# Side-chain replacements in a nanobody designed against an OmpR family regulator

The target is a DNA-binding response regulator of the OmpR family from Planctomycetota. The nanobody is modelled against a site formed by a β-strand, the loop leading into it and the flanking helices.

Target sequence: MSDQDEPLRLKDKKILVVDDDPEIRAAIDHALQAEGALTQVCGDGNSAVRICEGDPPDLVVLDMMLPKRSGFLVLEKVKKFESAPRVIMVTANEGKRHQQYAENLEVDGYLLKPVRLERLITLAEDLLGGD

Starting nanobody: EVQLVESGGRLVRTGGSLRLSCAASGFLGLVLAVGWFRQAPGKEREVVAAIQTRKGKTWHADFVKGRFTISRDNAKNTVYLQMNSLKPEDTAVYYCAAANTVSPTKERNYLYWGQGTQVTVSS

Computed backbone of the complex, before any changes:
């Protein structure tokens, strides 16, 4: 009655992981799947927008620094969709540029790099756990 | 770093009112919620009320609904707890805390804490 009966913290939650580093992307993906999430992954902001429009996830784990389209622009776009997801932004630092944009963001949570996987899972669980 | 300073705690009579203030300073860009917690002697710390910093959505614990109101003044980076109809059971140290999530009720998501301000409600 132990491993098979333990509740999965993210069971059946649809989560998109967006990070252009394939090793980081895979580590996050694996950790989320281990908690029962139904994941998709991509490496750029344009793909992230297409996925959110066509197959809306419950949550996006979104790297701020993406090639071609920044995480801020992805956030703005996906939050306008009718089925807008929750968004956790992953950022490298608290720099002045980040502070200048913070007031207009509809972000649901922040994580600092390096990403602590247990902290990510906990934040996702709390955001998706119902209100 | 984020710094939080509470003020306004004092002795009041049962049925009285009090307003607590929480002044926030430092790098506030990652702060998505501010909450009030309280801890009575010998008891675990518990969430009292919270407010989202961007949309202003509020949450209040059932044991204070109708009596306490959380609010904010963005011009001063200050969050308030208006406490009405005070009871002796409200006696506690009240803490202000800041979180990096819009989900306001889990203490584990509050990363920055003030020093606390004592509220004492006498018969």
């Amino acid at each position: 009655m132990s491993d098979q009966d333990e509740p999965l913290r993210l069971k059946d939650k649809k989560i998109l992981v967006v990070d252009d580093d394939p090793e980081i992307r895979a580590a996050i993906d694996h950790a989320l799947q281990a908690e029962g999430a139904l994941t998709q992954v991509c490496g750029d902001g344009n793909s992230a927008v297409r996925i959110c429009e066509g197959d809306p996830p419950d949550l996006v784990v979104l790297d701020m620094m993406l090639p071609k389209r920044s995480g801020f622009l992805v956030l703005e776009k996906v939050k306008k969709f009718e089925s807008a997801p929750r968004v956790i932004m992953v950022t490298a630092n608290e720099g002045k540029r980040h502070q200048q944009y913070a007031e207009n963001l509809e972000v649901d949570g922040y994580l600092l790099k390096p990403v602590r996987l247990e902290r990510l899972i906990t934040l996702a669980e709390d955001l998706l756990g119902g209100d | 770093e984020v710094q939080l300073v509470e003020s306004g705690g004092r002795l009041v009579r049962t049925g009285g009112s009090l307003r607590l203030s929480c002044a926030a300073s430092g790098f506030l860009g990652l702060v998505l919620a501010v909450g009030w917690f309280r801890q009575a002697p010998g008891k675990e710390r518990e969430v009292v009320a919270a407010i989202q910093t961007r949309k202003g959505k509020t949450w209040h614990a059932d044991f204070v609904k109708g009596r306490f109101t959380i609010s904010r003044d963005n011009a001063k980076n200050t969050v308030y707890l208006q406490m009405n109809s005070l009871k002796p059971e409200d006696t506690a140290v009240y803490y202000c805390a800041a979180a990096n999530t819009v989900s306001p009720t889990k203490e584990r998501n509050y990363l920055y804490w003030g020093q606390g301000t004592q509220v004492t409600v006498s018969s």

Numbering is sequential along each chain and follows no antibody scheme. In the starting design, CDR3 makes backbone hydrogen bonds with target Asp108 and Tyr110 and reaches the helix bearing Glu125 and Asp126. CDR1 rests against target Gln99 and the segment from Val107 to Tyr110, while CDR2 meets the backbone of target Ala102 and Leu105.

All structures and outcomes are computed rather than measured, with each effect obtained by comparing predicted interfaces. Every mutant is built from and judged against the current lead, initially the starting design, and all replacements are in the binder.

## 1. Arg108Lys

Arg108Lys greatly reduces predicted binding. In the current lead, this CDR3 arginine lies against target Thr122 and forms salt bridges with Glu125 and Asp126, despite the nearby positive charge of target Arg9. The mutant cannot be placed reliably on the target and is dropped. Because lysine retains the charge, the loss suggests that arginine's reach or its broad, hydrogen-bonding guanidinium group matters.

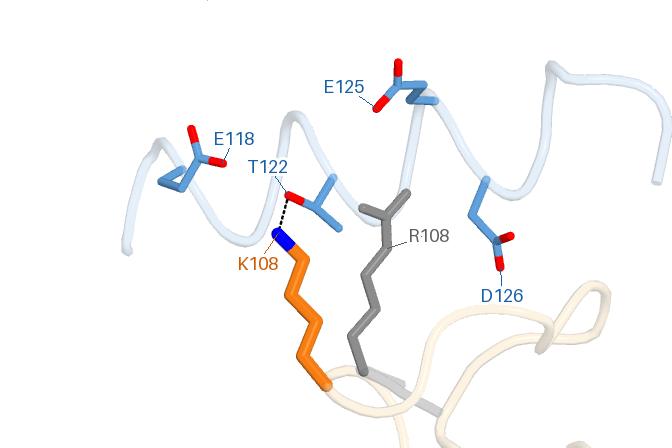
Binder Arg108Lys beside target Glu118, Thr122, Glu125 and Asp126, with the old side chain in gray, the new one in orange and target residues in blue. The close-ups each come from a single predicted structure, whose polar contacts are dashed; the description keeps to bonds found in a majority of the models.

## 2. Thr101Tyr

The Thr101Tyr mutant scores far below the current lead. The CDR3 threonine hydrogen-bonds to the backbone of target Asp108 and touches Leu123, linking loop and helix. Tyrosine yields no dependable complex, probably because its ring is too large for that space, so threonine stays.

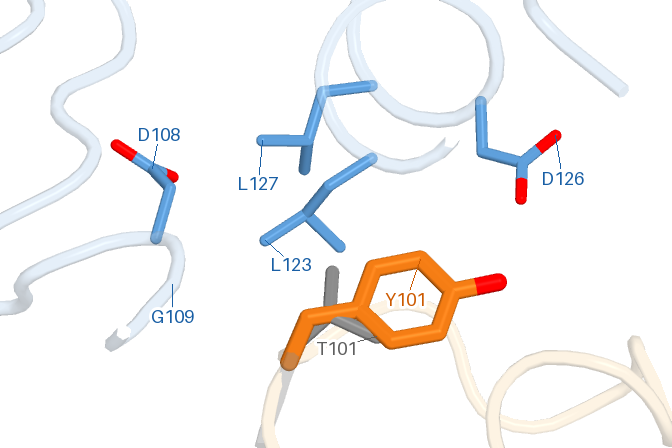
Binder Thr101Tyr with target Asp108, Gly109, Leu123, Asp126 and Leu127.

## 3. Lys106Arg

Predicted binding is essentially unchanged by Lys106Arg. The CDR3 lysine only grazes target Asp126, whereas arginine settles against it, and binder Leu30 gains contact with target Leu112. Meanwhile, hydrogen bonds from binder Arg54 and Ser103 to the backbones of target Leu105 and Asp126, respectively, disappear. The gains and losses may cancel, and the replacement is not kept.

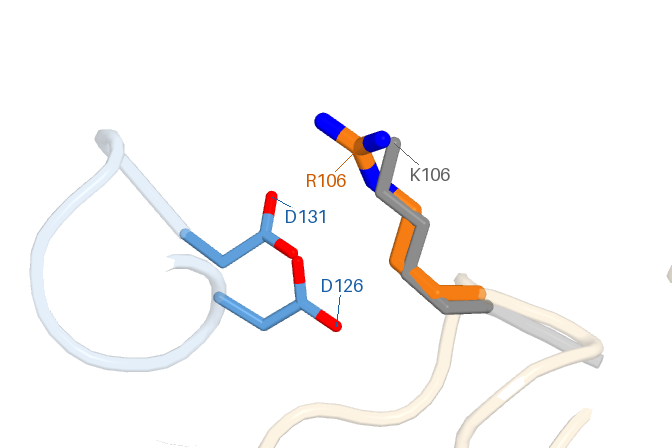
Binder Lys106Arg near target Asp126 and Asp131.

## 4. Arg54Tyr and Arg108Lys

With Arg54Tyr and Arg108Lys together, the modelled interaction gets much weaker. Arg54 in CDR2 originally hydrogen-bonds to the backbone of target Ala102 and Leu105, which a rigid tyrosine may struggle to reproduce. The mutant has no well-defined placement and is set aside. Since Arg108Lys alone causes a large loss, the effect of the tyrosine remains unknown.

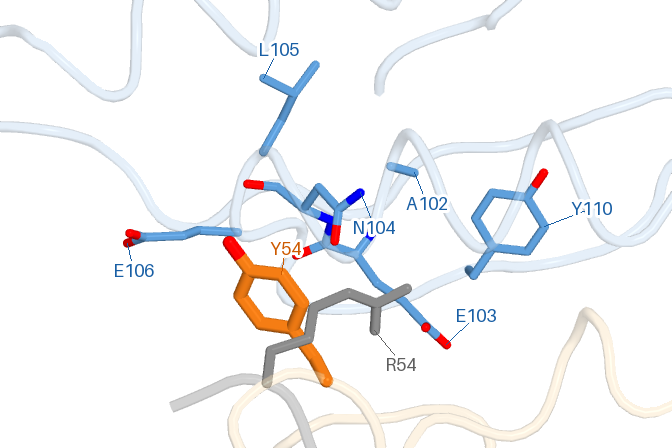
Binder Arg54Tyr with target Ala102 through Glu106 and Tyr110.

## 5. Leu28Asn and Thr101Trp

The combination of Leu28Asn and Thr101Trp markedly underperforms in silico and is discarded. Leu28 in CDR1 has only marginal contact with target Gln99, while binder Thr101 engages target Asp108 and Leu123. The new contacts are too uncertain to describe. Crowding by tryptophan would agree with the tyrosine result in mutant 2, although the asparagine may also contribute.

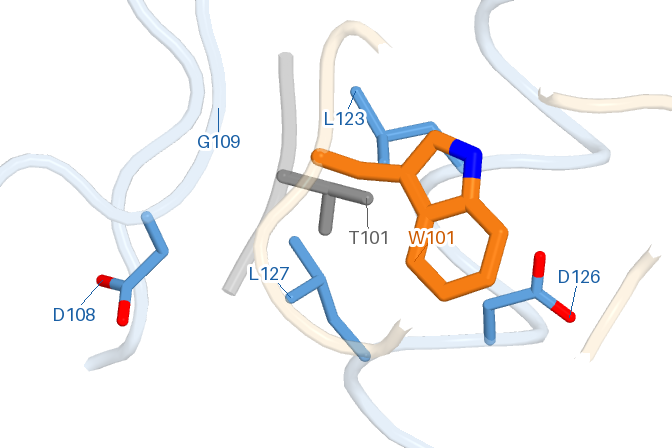
Binder Thr101Trp among target Asp108, Gly109, Leu123, Asp126 and Leu127.

## 6. Leu32Pro

Leu32Pro sharply weakens the modelled interaction. This CDR1 leucine spreads across target Val107, Asp108, Gly109 and Tyr110, covering the entry to the strand. Proline is shorter and constrains the backbone, so it probably cannot supply the same fit. No reliable complex emerges, and leucine is retained.

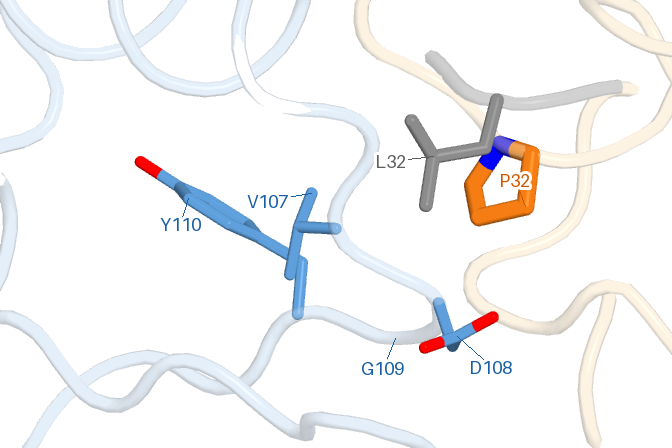
Binder Leu32Pro beside target Val107, Asp108, Gly109 and Tyr110.

## 7. Asn109Arg

Predicted binding falls steeply with Asn109Arg. The CDR3 asparagine hydrogen-bonds to target Asp126, while the arginine mutant lacks a trustworthy docking arrangement. Although positive charge complements this acidic patch, the position appears to suit a short polar group better than a long charged one. The current lead keeps asparagine.

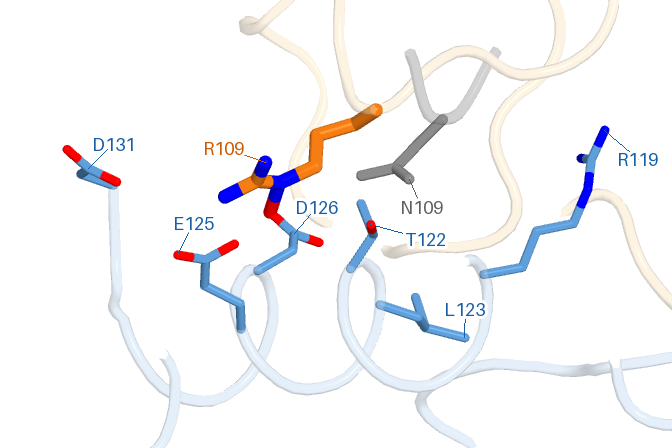
Binder Asn109Arg with target Arg119, Thr122, Leu123, Glu125 and Asp126.

## 8. Val102Lys

Val102Lys scores far below the current lead and is not adopted. The CDR3 valine lies against target Asp108 and shares a backbone hydrogen bond with it. Lysine could in principle pair with that aspartate, but its placement is unresolved. Losing a β-branched residue, which favors an extended backbone, may disturb the pairing between the chains.

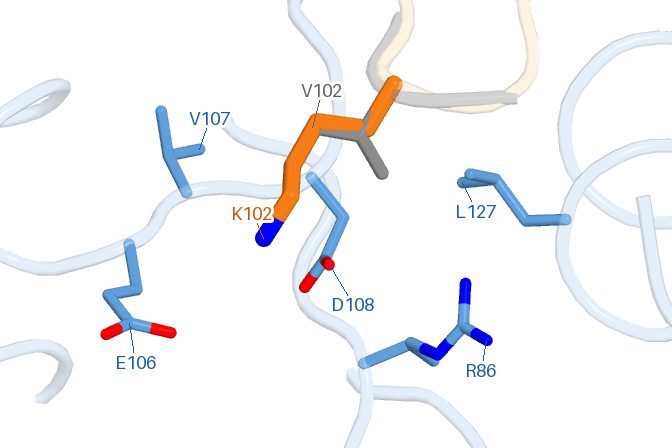
Binder Val102Lys near target Arg86, Glu106, Val107, Asp108 and Leu127.

## 9. Gly29Val and Ser103Met

Gly29Val with Ser103Met reduces predicted binding. Gly29 in CDR1 lightly brushes target Ala102 and Tyr110, and Ser103 in CDR3 hydrogen-bonds to the backbone of target Asp126. Both replacements add bulk close to the target, and either could explain why the complex becomes uncertain. Neither is carried forward.

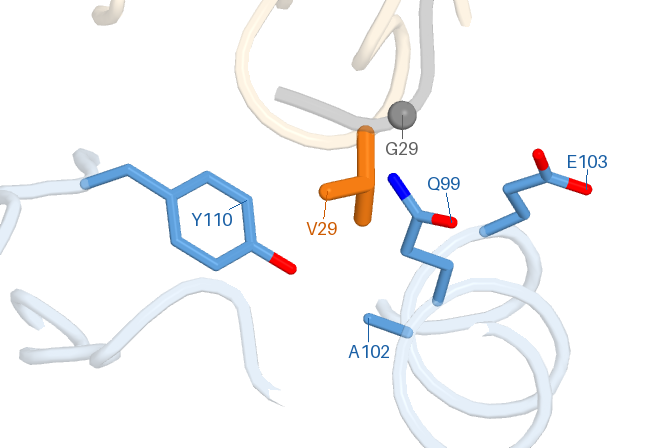
Binder Gly29Val with target Gln99, Ala102, Glu103 and Tyr110.

## 10. Ser103Trp

The modelled interaction becomes far weaker with Ser103Trp. Serine sits close enough to the target helix to bond with the backbone of Asp126, and an indole ring probably cannot fit at that distance. The mutant gives no credible arrangement from which to read new contacts, and the current lead stands.

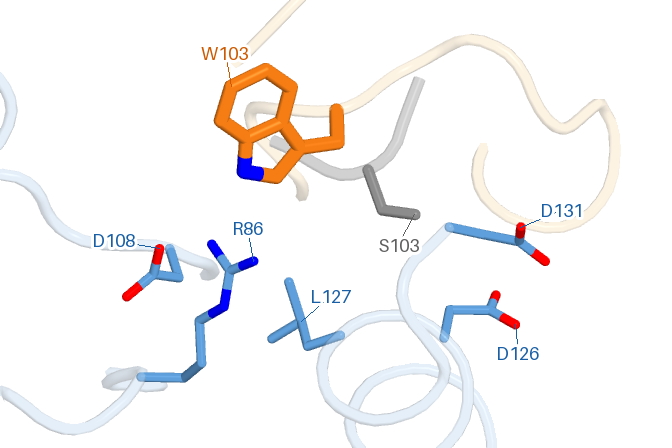
Binder Ser103Trp among target Arg86, Asp108, Asp126, Leu127 and Asp131.

## 11. Phe27Thr and Val102His

Together, Phe27Thr and Val102His underperform by a wide margin in silico. The first removes a CDR1 ring that rests on target Gln99, and the second puts a larger imidazole where valine meets target Asp108. Either might disrupt the fit, but their effects cannot be separated and the new geometry is unreliable. Both are dropped.

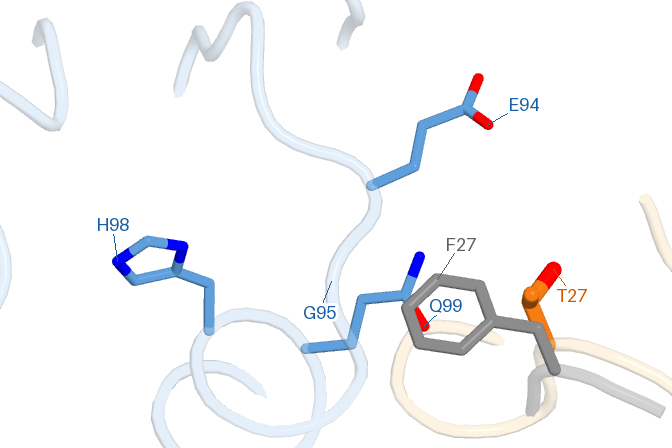
Binder Phe27Thr beside target Glu94, Gly95, His98 and Gln99.

## 12. Leu28Lys and Val102Gly

Predicted binding is greatly reduced by Leu28Lys with Val102Gly, so neither is kept. Lysine adds charge where leucine only skims target Gln99. Glycine removes the side chain lying against target Asp108 and may loosen the backbone bonded to it. This could account for the poorly defined complex, though the pair isolates neither replacement.

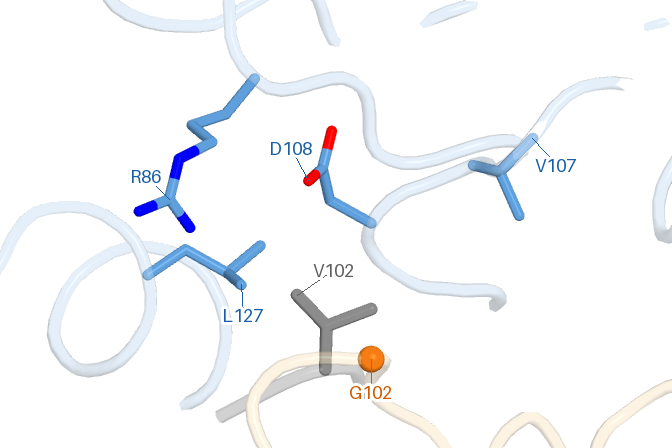
Binder Val102Gly with target Arg86, Val107, Asp108 and Leu127.

## 13. Val102Thr

Val102Thr scores about level with the current lead. Threonine preserves both the backbone hydrogen bond and the packing with target Asp108. Elsewhere, binder Leu30 reaches target Leu112, and binder Arg54 gains a hydrogen bond to the backbone of target Glu103. Since threonine and valine are both compact and β-branched, shape seems more important here than strict hydrophobicity. With no clear gain, valine remains.

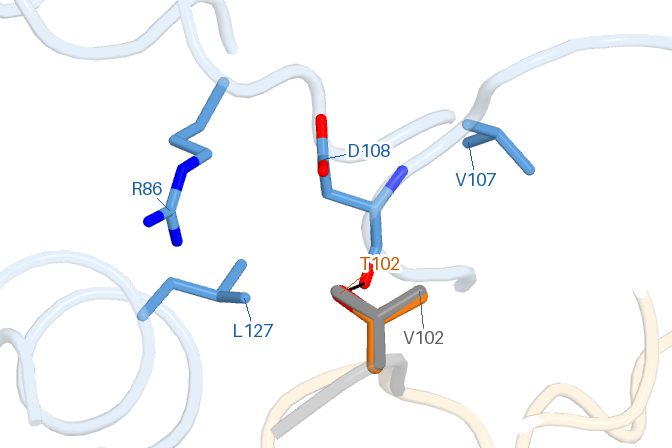
Binder Val102Thr with target Arg86, Val107, Asp108 and Leu127.

## 14. Leu32Tyr

Leu32Tyr makes the modelled interaction much weaker and is set aside. Leucine fits along target Val107 through Tyr110, whereas tyrosine leaves the nanobody without a dependable position. Taken with the proline result, this suggests that the surface suits leucine's particular size and aliphatic shape.

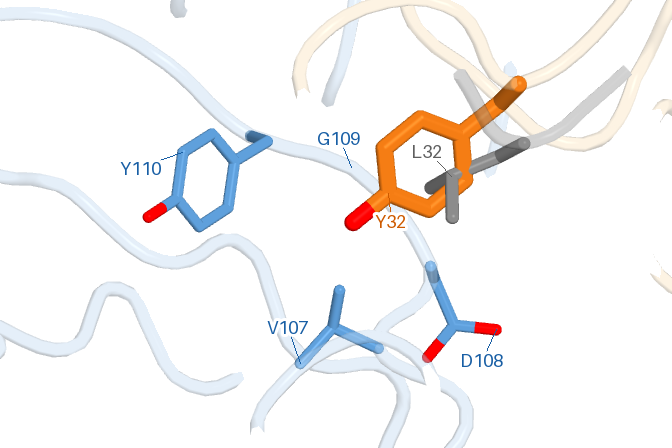
Binder Leu32Tyr beside target Val107, Asp108, Gly109 and Tyr110.

## 15. Ser103Ala and Thr105Arg

Ser103Ala with Thr105Arg improves predicted binding, and this mutant becomes the current lead. Alanine gives up serine's hydrogen bond to the backbone of target Asp126 and instead nestles against Asp126 and Leu127. Binder Thr105 has no persistent contact, but the longer arginine reaches the target's C-terminal Asp131, lying against it and hydrogen-bonding to its backbone. Binder Leu30 also picks up target Leu112.

A methyl group plausibly suits the tight space beside target Leu127, and a positive side chain may suit the acidic chain end. Neither replacement is tested alone, so the gain belongs to the pair.

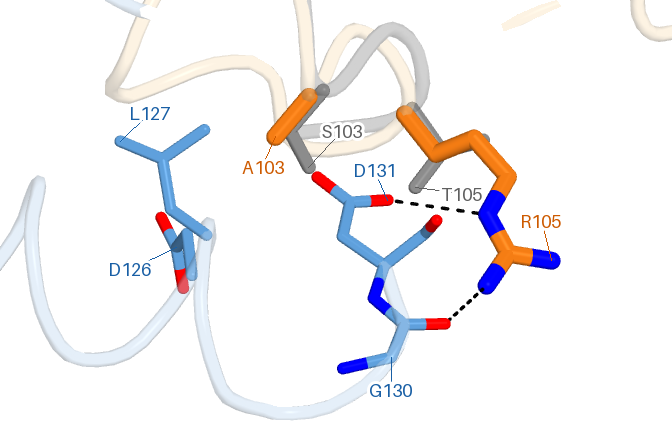
Binder Ser103Ala and Thr105Arg with target Asp126, Leu127, Gly130 and Asp131.

## 16. Asn100Leu

The Asn100Leu mutant outperforms the current lead in silico and takes its place. The CDR3 asparagine touches target Tyr110 and hydrogen-bonds to its backbone through both main chain and side chain. Leucine loses the side-chain bond but keeps the main-chain bond and the packing, and extends to target Leu112. Binder Lys106 gains a salt bridge with target Asp126, while binder Leu30 loses contact with target Leu112. Covering the strand's hydrophobic side chains, perhaps helped by the new salt bridge, appears to outweigh these losses.

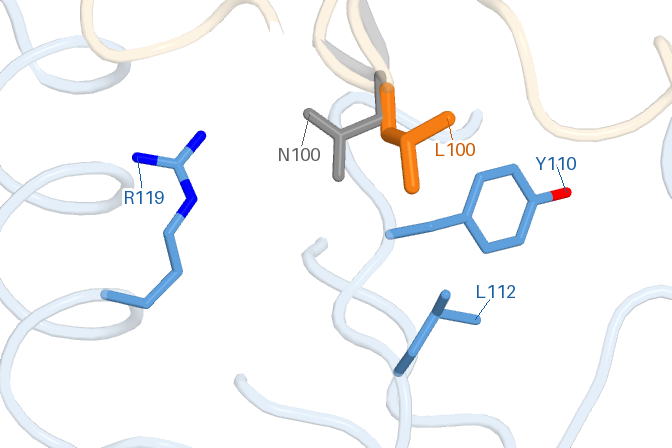
Binder Asn100Leu near target Tyr110, Leu112 and Arg119.

## 17. Pro104Met

With Pro104Met, the modelled interaction gets stronger, and the replacement is kept. The CDR3 proline makes no consistent contact, and methionine only just reaches target Asp131, so contacts do not explain the gain. Removing proline's backbone constraint might help neighboring residues settle.

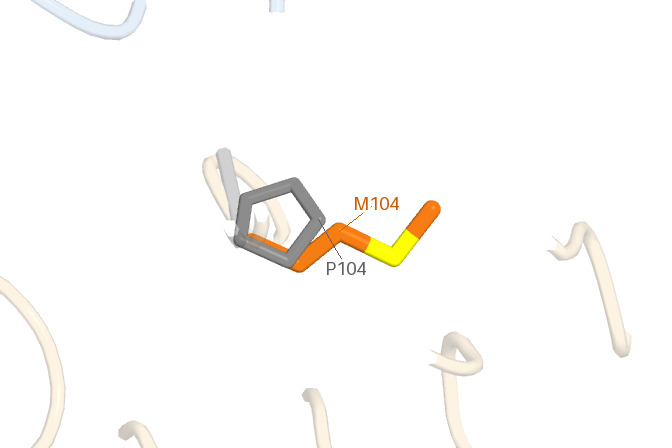
Binder Pro104Met, with no target residue close enough to be drawn.

## Final design and interface preferences

The best design overall is mutant 17, carrying Asn100Leu, Ser103Ala, Pro104Met and Thr105Arg, all in CDR3. Its predicted binding is far better than that of the starting design, and its interface is modelled with confidence.

Final nanobody: EVQLVESGGRLVRTGGSLRLSCAASGFLGLVLAVGWFRQAPGKEREVVAAIQTRKGKTWHADFVKGRFTISRDNAKNTVYLQMNSLKPEDTAVYYCAAALTVAMRKERNYLYWGQGTQVTVSS

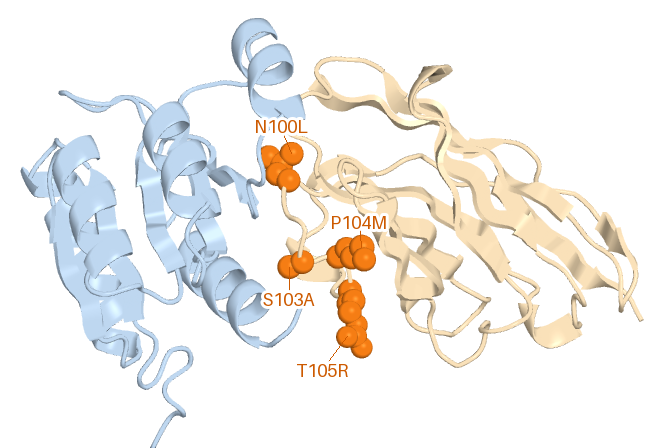
The whole final complex, with the target in pale blue, the binder in pale orange and side chains that differ from the start as orange spheres.

The predictions favor a CDR3 whose positions 100 to 102 hydrogen-bond along the backbone of target Asp108 and Tyr110. They prefer leucine at binder position 100 to cover target Leu112, a small threonine at 101 against target Leu123, and β-branched valine or threonine at 102. In CDR1, Leu30 and Leu32 supply aliphatic packing around target Tyr110. In CDR2, Arg54 bonds to the backbone of target Ala102 and Lys55 forms a salt bridge with target Glu106, although neither is tested alone.

Along the acidic helix, the favored binder keeps Arg108 for salt bridges with target Glu125 and Asp126, and a short polar Asn109 for hydrogen bonds with target Arg119 and Asp126. Binder Lys106 adds a complementary charge there. The predictions also favor a small Ala103 combined with a long, positive Arg105 near the target's C-terminus, with methionine rather than proline between them.

The predictions argue against proline or tyrosine at binder position 32, aromatic bulk at 101 or 103, lysine at 102 or 108, and arginine at 109. Histidine and glycine at 102 and methionine at 103 are also suspect, though seen only in double mutants. Overall, they favor preserving side-chain shape where the fit is already close and extending packing where the target leaves room.